Biochemist: The target is the medium/long-chain acyl-CoA thioesterase YigI: MTPAGLQQRIEASFARQGLMRVIEARVTEVAPGRCVIEAPFRKTLTQQHGFLHAGVLTMLADNACGYAALTLLPPEQEVLTAELKVNFLRPARGVLAIARAEVLKPGRTLTVARAEVWMRMEDGAETLCAAMQATLVPSLTQ

The starting antibody Fv, numbered sequentially along each chain, is: VH: QVQLVQSGAEVKKPGASVKVSCKAFGYTFIYHFIHWVRQAPGQGLEWVGWIDPKNGKTNYAQKFQGRVTMTRDTSISTAYMELSRLRSDDTAVYYCARRAFMGPGFGIWGQGTMVTVSS VL: DIQMTQSPSSVSASVGDRVTIACRASESIIDELNWYQQRPGKAPQLLIYAASRLVSGVPSRFSGSGSGTDFTLTINSLQPEDFATYYCQQRRRSSRTFGGGTKLEIK

Structure prediction before any mutation:
């Protein structure tokens, strides 16, 4: 599949997600075994101390892992997260959350992916806020 | 595959200007800053500045303020660095670089462009 | 600008040795430090980001440690291909700065 075709496939799936619209997330980069999802910082997404909620970081990383895995699957397949583990490393302060995922191990039955969530500051500096490893399984869909 | 390909070597006289190009392949150009780093023969690495291709915003090392201009042409996925009023100590290999996919270090480098300034 | 000081400027060692290279920042950079390897005639290659995180594909004999102002790169069991110059770099500020480099020579 061409890079443009792969991007289009992932963006079409992403567009059907209502939650990603609520957090104003977008897919910014897609390549075989890789996906980047960004979301702007907004006060409505914060926890009680004013940092992005751990749940927001988790959903961005999980989505990035899932789409990274999906880029390696045939067009008729979808992907489901079977398990994930996330560690929160620093408070998520900044203007933009960036989830970057790559496949570590592709497979017919299981795909293992990892993601990092970085917060970008106004001056372009980035701070690592969360790290995830996830197991994705393929599914057939209509 | 992700790569950065730079223009060829340049020989210039003191007082002239040079413009080095850096063409990006294999990724969406506007999503990653392009950094410029130079290395004089036998010397260490020296950061020159960055450009954000999305909007053209730049940040230059203080040493180069007033002499360097970084631009880009998003239609051909190419960044440029122009250095004016050249002097002999500007002789160096000039690299463009981009962040790695995982982490913010410079994981993707152009092959380098030798700029020689001599009378 | 944040000044980055590397030591030593050069070191000679034998295959199998453990080598440690130091990098000091003029002010705290937390863990926002990268390490690069540059072989003669080649562009630098990123080894480590965030002081201690190994780039995918970099041999596990490389490790980084430190935080604040003092950082080290360690090569356990030195190999012939490790002959190169090593640079640290801070990314705490938008203006990046590199250390002066450490040339590693294999005896």
């Amino acid at each position: 599949m061409t890079p443009a075709g792969l991007q289009q496939r992932i963006e079409a799936s992403f567009a059907r997600q209502g939650l990603m619209r609520v957090i104003e997330a977008r897919v910014t980069e897609v390549a075989p075994g890789r996906c980047v999802i960004e979301a702007p910082f907004r006060k409505t997404l914060t926890q009680q101390h004013g940092f992005l909620h751990a749940g927001v970081l988790t959903m961005l990383a999980d989505n990035a892992c899932g789409y990274a895995a999906l880029t390696l699957l045939p067009p008729e397949q979808e992907v489901l997260t079977a398990e994930l583990k996330v560690n929160f490393l620093r408070p998520a302060r900044g203007v933009l959350a960036i989830a970057r995922a790559e496949v570590l191990k592709p497979g017919r039955t299981l795909t293992v992916a990892r993601a990092e969530v970085w917060m970008r500051m106004e001056d372009g500096a980035e701070t690592l806020c969360a790290a995830m490893q996830a197991t994705l399984v393929p599914s057939l869909t209509q | 595959q992700v790569q950065l390909v730079q223009s060829g070597a340049e020989v210039k006289k003191p007082g002239a200007s040079v413009k080095v190009s850096c063409k990006a392949f294999g990724y969406t150009f506007i999503y990653h800053f392009i950094h410029w780093v130079r290395q004089a023969p036998g010397q260490g690495l020296e950061w020159v500045g960055w450009i954000d291709p999305k909007n053209g915003k730049t940040n230059y090392a203080q040493k180069f303020q007033g002499r360097v201009t970084m631009t880009r042409d998003t239609s051909i996925s190419t960044a440029y660095m122009e250095l004016s009023r050249l002097r002999s100590d500007d002789t160096a290999v000039y690299y463009c670089a981009r962040r790695a996919f995982m982490g913010p270090g410079f994981g993707i480098w152009g092959q380098g462009t030798m700029v020689t300034v001599s009378s | 600008d944040i000044q980055m000081t590397q030591s030593p400027s050069s070191v000679s060692a034998s295959v199998g040795d453990r080598v440690t290279i130091a990098c000091r920042a003029s002010e705290s950079i937390i863990d926002e430090l990268n390490w690069y390897q540059q072989r003669p005639g080649k562009a630098p290659q990123l080894l480590i980001y965030a002081a201690s995180r190994l780039v995918s594909g970099v041999p596990s004999r490389f490790s980084g440690s430190g935080s604040g102002t003092d950082f080290t790169l360690t090569i356990n069991s030195l190999q012939p291909e490790d002959f190169a110059t090593y640079y640290c770099q801070q990314r705490r500020r938008s203006s990046r700065t590199f250390g002066g480099g450490t040339k590693l020579e294999i005896k």

Structural biologist: All structures and binding outcomes here are computed predictions, not measurements.

Biochemist: Is the heavy Arg99→His + Met102→Glu mutant likely to gain or lose affinity?

Structural biologist: Likely to lose a great deal. In the template, heavy Arg99 forms a salt bridge with target Glu126, while heavy Met102 lies against a patch including target Glu102 and Glu116. A glutamate might be repelled there, but the mutant has no reliable pose, and the substitutions can't be separated.

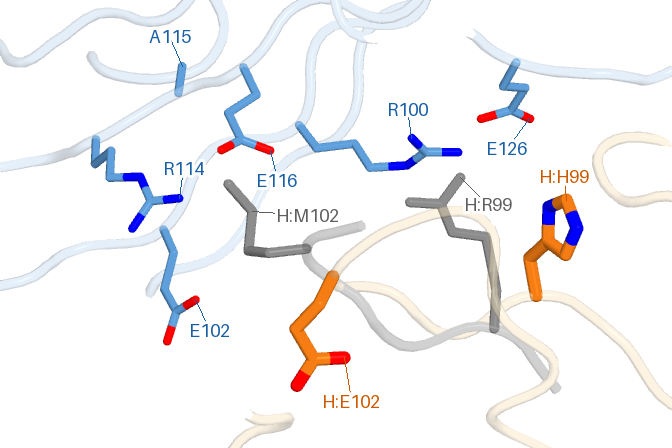
Heavy Arg99→His + Met102→Glu near target Arg100, Glu102, Glu116 and Glu126, with old side chains gray, new ones orange and target residues blue. In every panel, a dashed line is a polar contact in that particular model; the text follows the consensus of the predictions, so the two can differ.

Biochemist: Would you expect heavy Pro104→Ser to help engagement?

Structural biologist: No, it should hinder it severely. This CDR-H3 proline rests on target Trp118, and with serine the antibody can't be placed confidently. Serine probably sacrifices both nonpolar contact and loop rigidity.

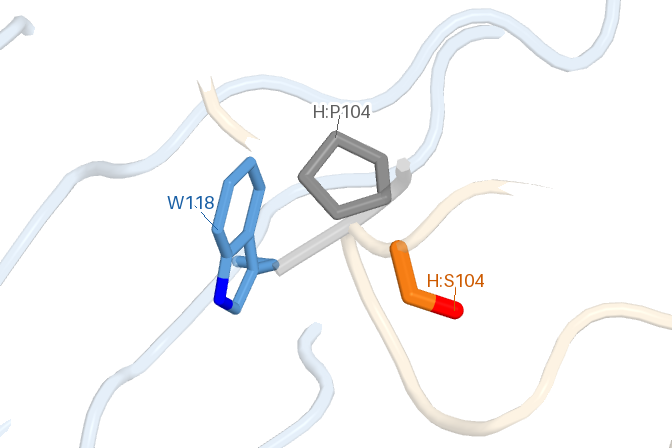
Heavy Pro104→Ser beside target Trp118.

Biochemist: Is heavy His32→Trp + Met102→Lys deleterious to binding?

Structural biologist: Yes, strongly so in the prediction. It replaces a histidine that hydrogen-bonds to target Glu29 and puts positive charge near target Arg100 and Arg114. Either could hurt, but no trustworthy complex emerges.

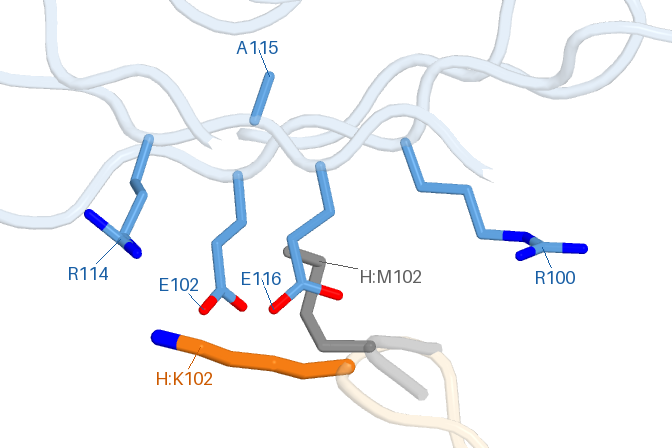
Heavy Met102→Lys among target Arg100, Glu102, Arg114 and Glu116.

Biochemist: Is light Arg91→His worth pursuing?

Structural biologist: Yes, it is predicted to bind far better and becomes the template. This CDR-L3 histidine keeps arginine's hydrogen bond to the target Glu126 backbone and adds packing on target Trp118. Heavy Phe33 also reaches target Arg120, so the compact ring may let the wider interface settle.

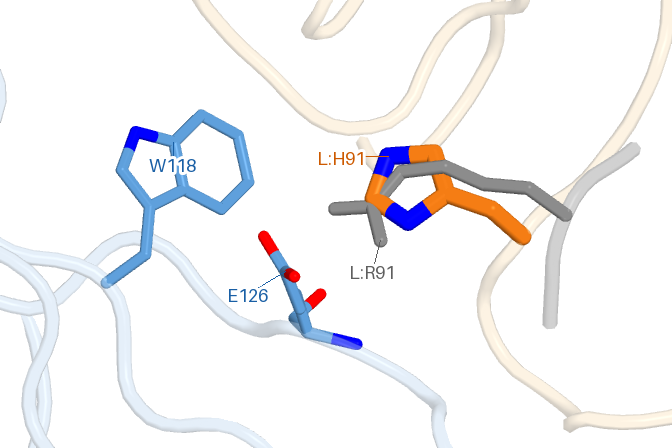
Light Arg91→His with target Trp118 and Glu126.

Biochemist: Assess whether light Ile30→Ser + Arg96→Phe gains or loses affinity.

Structural biologist: It likely gains, and both substitutions join the template. Light Ser30 hydrogen-bonds to target Arg90, which isoleucine only grazes. Light Phe96 covers target Gly124 and Ala125, where arginine has no stable contact. Such small residues plausibly leave room for a flat ring, though either substitution could supply the gain.

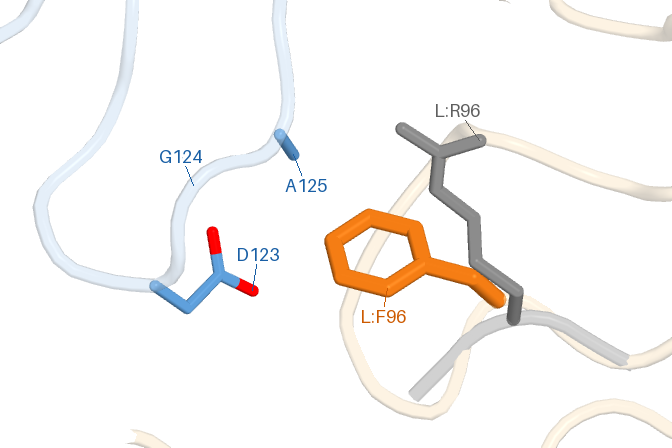
Light Arg96→Phe beside target Asp123, Gly124 and Ala125.

Biochemist: Should light Asp31→Tyr help the antibody engage?

Structural biologist: No, predicted engagement seems unaffected, so the template stays. The CDR-L1 aspartate's salt bridge to target Arg90 gives way to a glancing contact, suggesting that this charge pair is dispensable here.

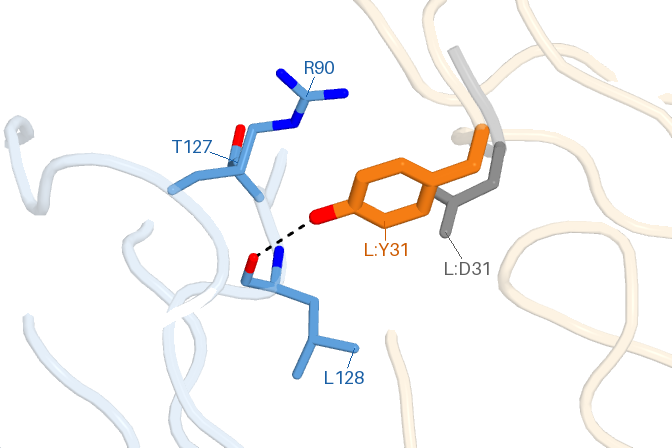
Light Asp31→Tyr near target Arg90, Thr127 and Leu128.

Biochemist: Does heavy Asn59→Leu + Met102→Leu harm binding?

Structural biologist: No, it is modelled as neutral and isn't kept. Heavy Leu59 meets target Asp123 more fully than asparagine does. Heavy Leu102 retains target Arg100 and Glu102, but both it and light Tyr49 lose target Glu116. Gains and losses may cancel.

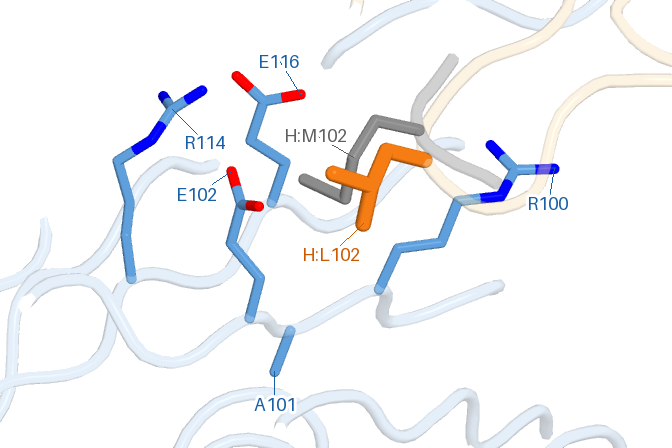
Heavy Met102→Leu among target Arg100, Glu102 and Glu116.

Biochemist: Is heavy Phe33→Glu + light Arg53→Trp worth taking further?

Structural biologist: No, its predicted binding is worse. Heavy Glu33 trades packing on target Arg120 for a salt bridge. Light Trp53 lies against target Arg114, Glu116 and Leu128, removing a like-charge pairing with the first but also a salt bridge with the second. These reasonable-looking contacts don't readily explain the loss.

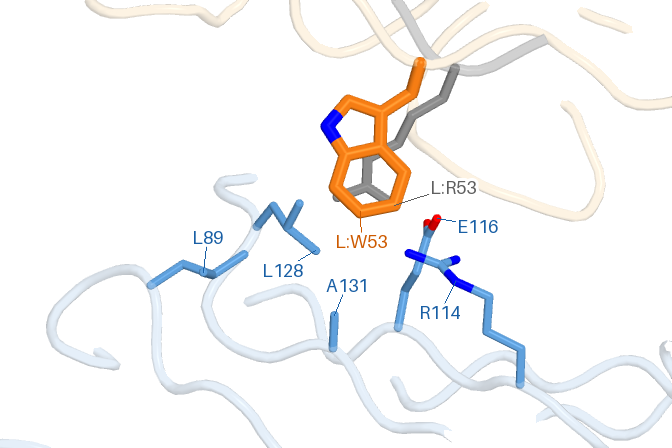
Light Arg53→Trp near target Arg114, Glu116 and Leu128.

Biochemist: Is affinity likely to rise or fall with heavy Gly103→Phe + light His91→Lys?

Structural biologist: Likely to fall sharply. Heavy Gly103 skims target Arg100, Glu116, Trp118 and Glu126, whereas phenylalanine finds no lasting contact. Light Lys91 hydrogen-bonds to the target Glu126 backbone. Bulk may distort CDR-H3, but the lysine could share the blame.

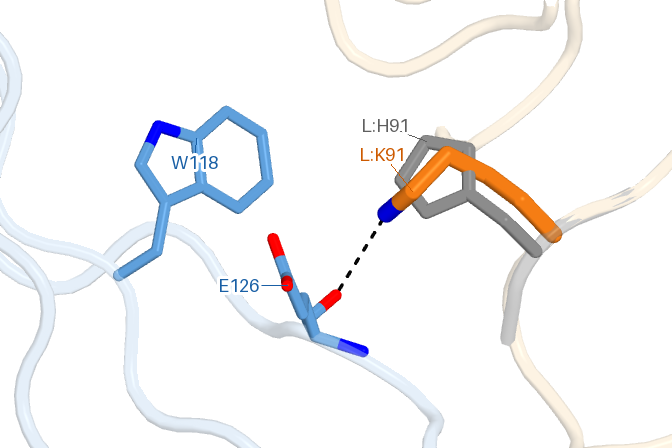
Light His91→Lys with target Trp118 and Glu126.

Biochemist: Would you expect light His91→Ala to help?

Structural biologist: No, engagement should stay about the same, and histidine remains. In this template it only brushes target Trp118, Ala125 and Glu126, and alanine still brushes the last two. Perhaps the earlier gain owes more to removing arginine than to adding a ring.

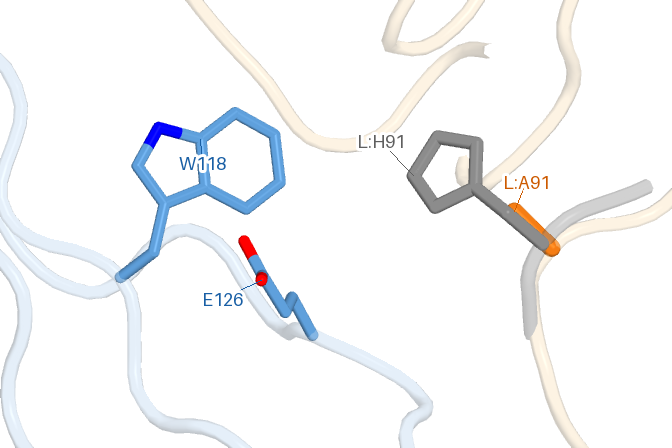
Light His91→Ala with target Trp118 and Glu126.

Biochemist: Is heavy Arg99→Asn + light Val55→Leu deleterious?

Structural biologist: No, it is predicted to be advantageous, and both enter the template. Heavy Arg99 pairs with target Glu29 but presses against the positive target Arg100, which asparagine merely grazes. Relieving that repulsion may outweigh the lost salt bridge. Neither residue at light 55 makes steady target contact, though an indirect contribution is possible.

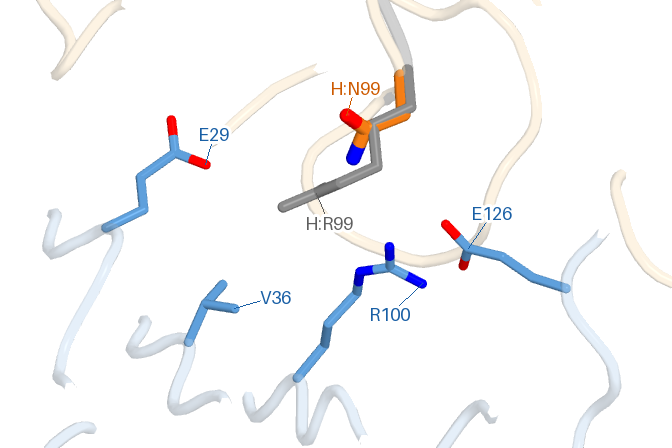
Heavy Arg99→Asn near target Glu29, Val36, Arg100 and Glu126.

Biochemist: Does heavy Tyr31→Gln + Met102→Arg merit pursuing?

Structural biologist: No, it is expected to bind worse. Heavy Gln31 keeps target Thr28 but loses tyrosine's hydrogen bond and packing with target Arg26. Heavy Arg102 exchanges methionine's broad packing for a salt bridge to target Glu102, while approaching the like-charged target Arg114. Either change could be costly.

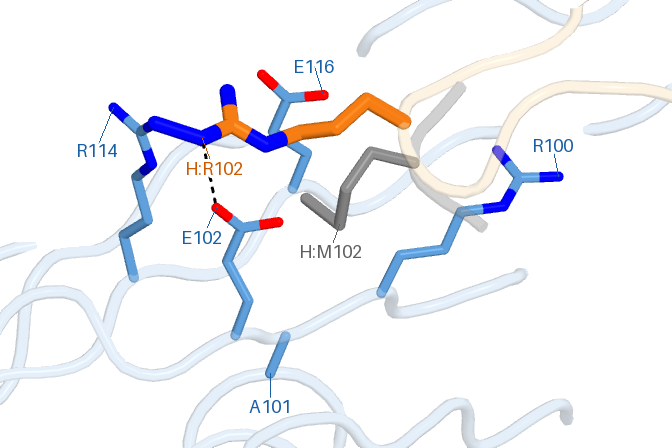
Heavy Met102→Arg among target Arg100, Glu102, Arg114 and Glu116.

Biochemist: Would heavy Gly103→Tyr + light Asp31→Tyr gain or lose affinity?

Structural biologist: It likely loses heavily. Heavy Tyr103 scarcely reaches target Arg100 and Glu102, while heavy Met102 and light Tyr49 stop packing against target Glu116. Light Tyr31 again forfeits the salt bridge to target Arg90, although light Glu32 picks one up.

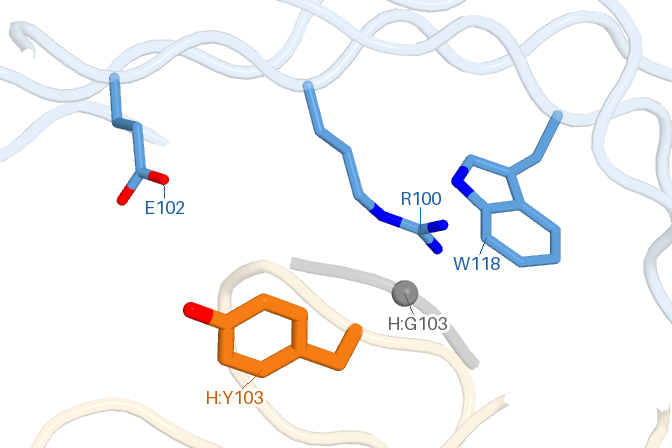
Heavy Gly103→Tyr near target Arg100, Glu102 and Trp118.

Biochemist: Would heavy Gly103→Tyr alone help engagement?

Structural biologist: No, it should hinder it, though less than the pair does. Tyrosine only grazes target Arg100, and target Glu116 loses its packing with heavy Met102 and its hydrogen bond to light Tyr49. A large ring here probably unsettles its neighbours.

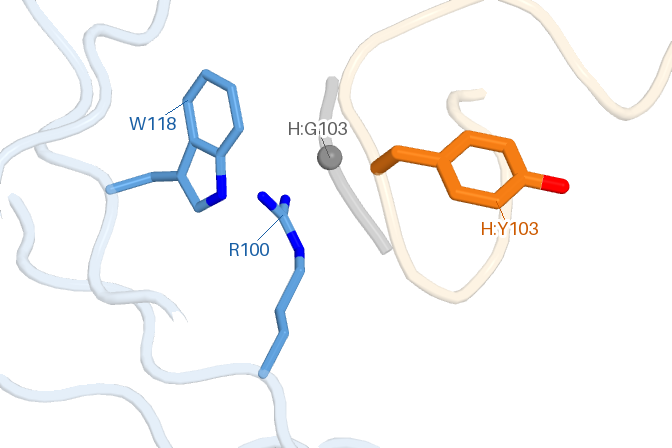
Heavy Gly103→Tyr near target Arg100 and Trp118.

Biochemist: Which design is best overall, and what does this target want?

Structural biologist: The template carrying heavy Arg99→Asn and light Ile30→Ser + Val55→Leu + Arg91→His + Arg96→Phe is predicted to bind far better than the start, with a confidently modelled interface: VH: QVQLVQSGAEVKKPGASVKVSCKAFGYTFIYHFIHWVRQAPGQGLEWVGWIDPKNGKTNYAQKFQGRVTMTRDTSISTAYMELSRLRSDDTAVYYCARNAFMGPGFGIWGQGTMVTVSS VL: DIQMTQSPSSVSASVGDRVTIACRASESISDELNWYQQRPGKAPQLLIYAASRLLSGVPSRFSGSGSGTDFTLTINSLQPEDFATYYCQQHRRSSFTFGGGTKLEIK

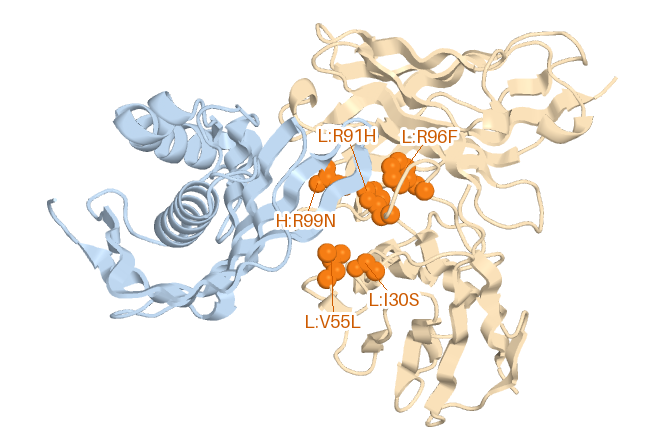
The final complex, with the target pale blue, the antibody pale orange and side chains differing from the start as orange spheres.

The predictions favor a CDR-H3 that meets the target's mixed charges with uncharged side chains: heavy Phe101 on target Arg34 through Val36, methionine or perhaps leucine at heavy 102, glycine at heavy 103, and heavy Pro104 on target Trp118. At light 91, histidine or alanine suffices.

With less certainty, because they come from paired substitutions, they favor neutral heavy Asn99 beside target Arg100, aromatic light Phe96 over target Gly124 and Ala125, and hydrogen-bonding light Ser30 at target Arg90. The same caveat applies to keeping heavy Tyr31, His32 and Phe33 and light Arg53.

They disfavor aromatic bulk at heavy 103, serine at heavy 104 and arginine at light 91. Charge at heavy 102 also looks best avoided: every mutant carrying it is predicted to bind worse, though always alongside another substitution.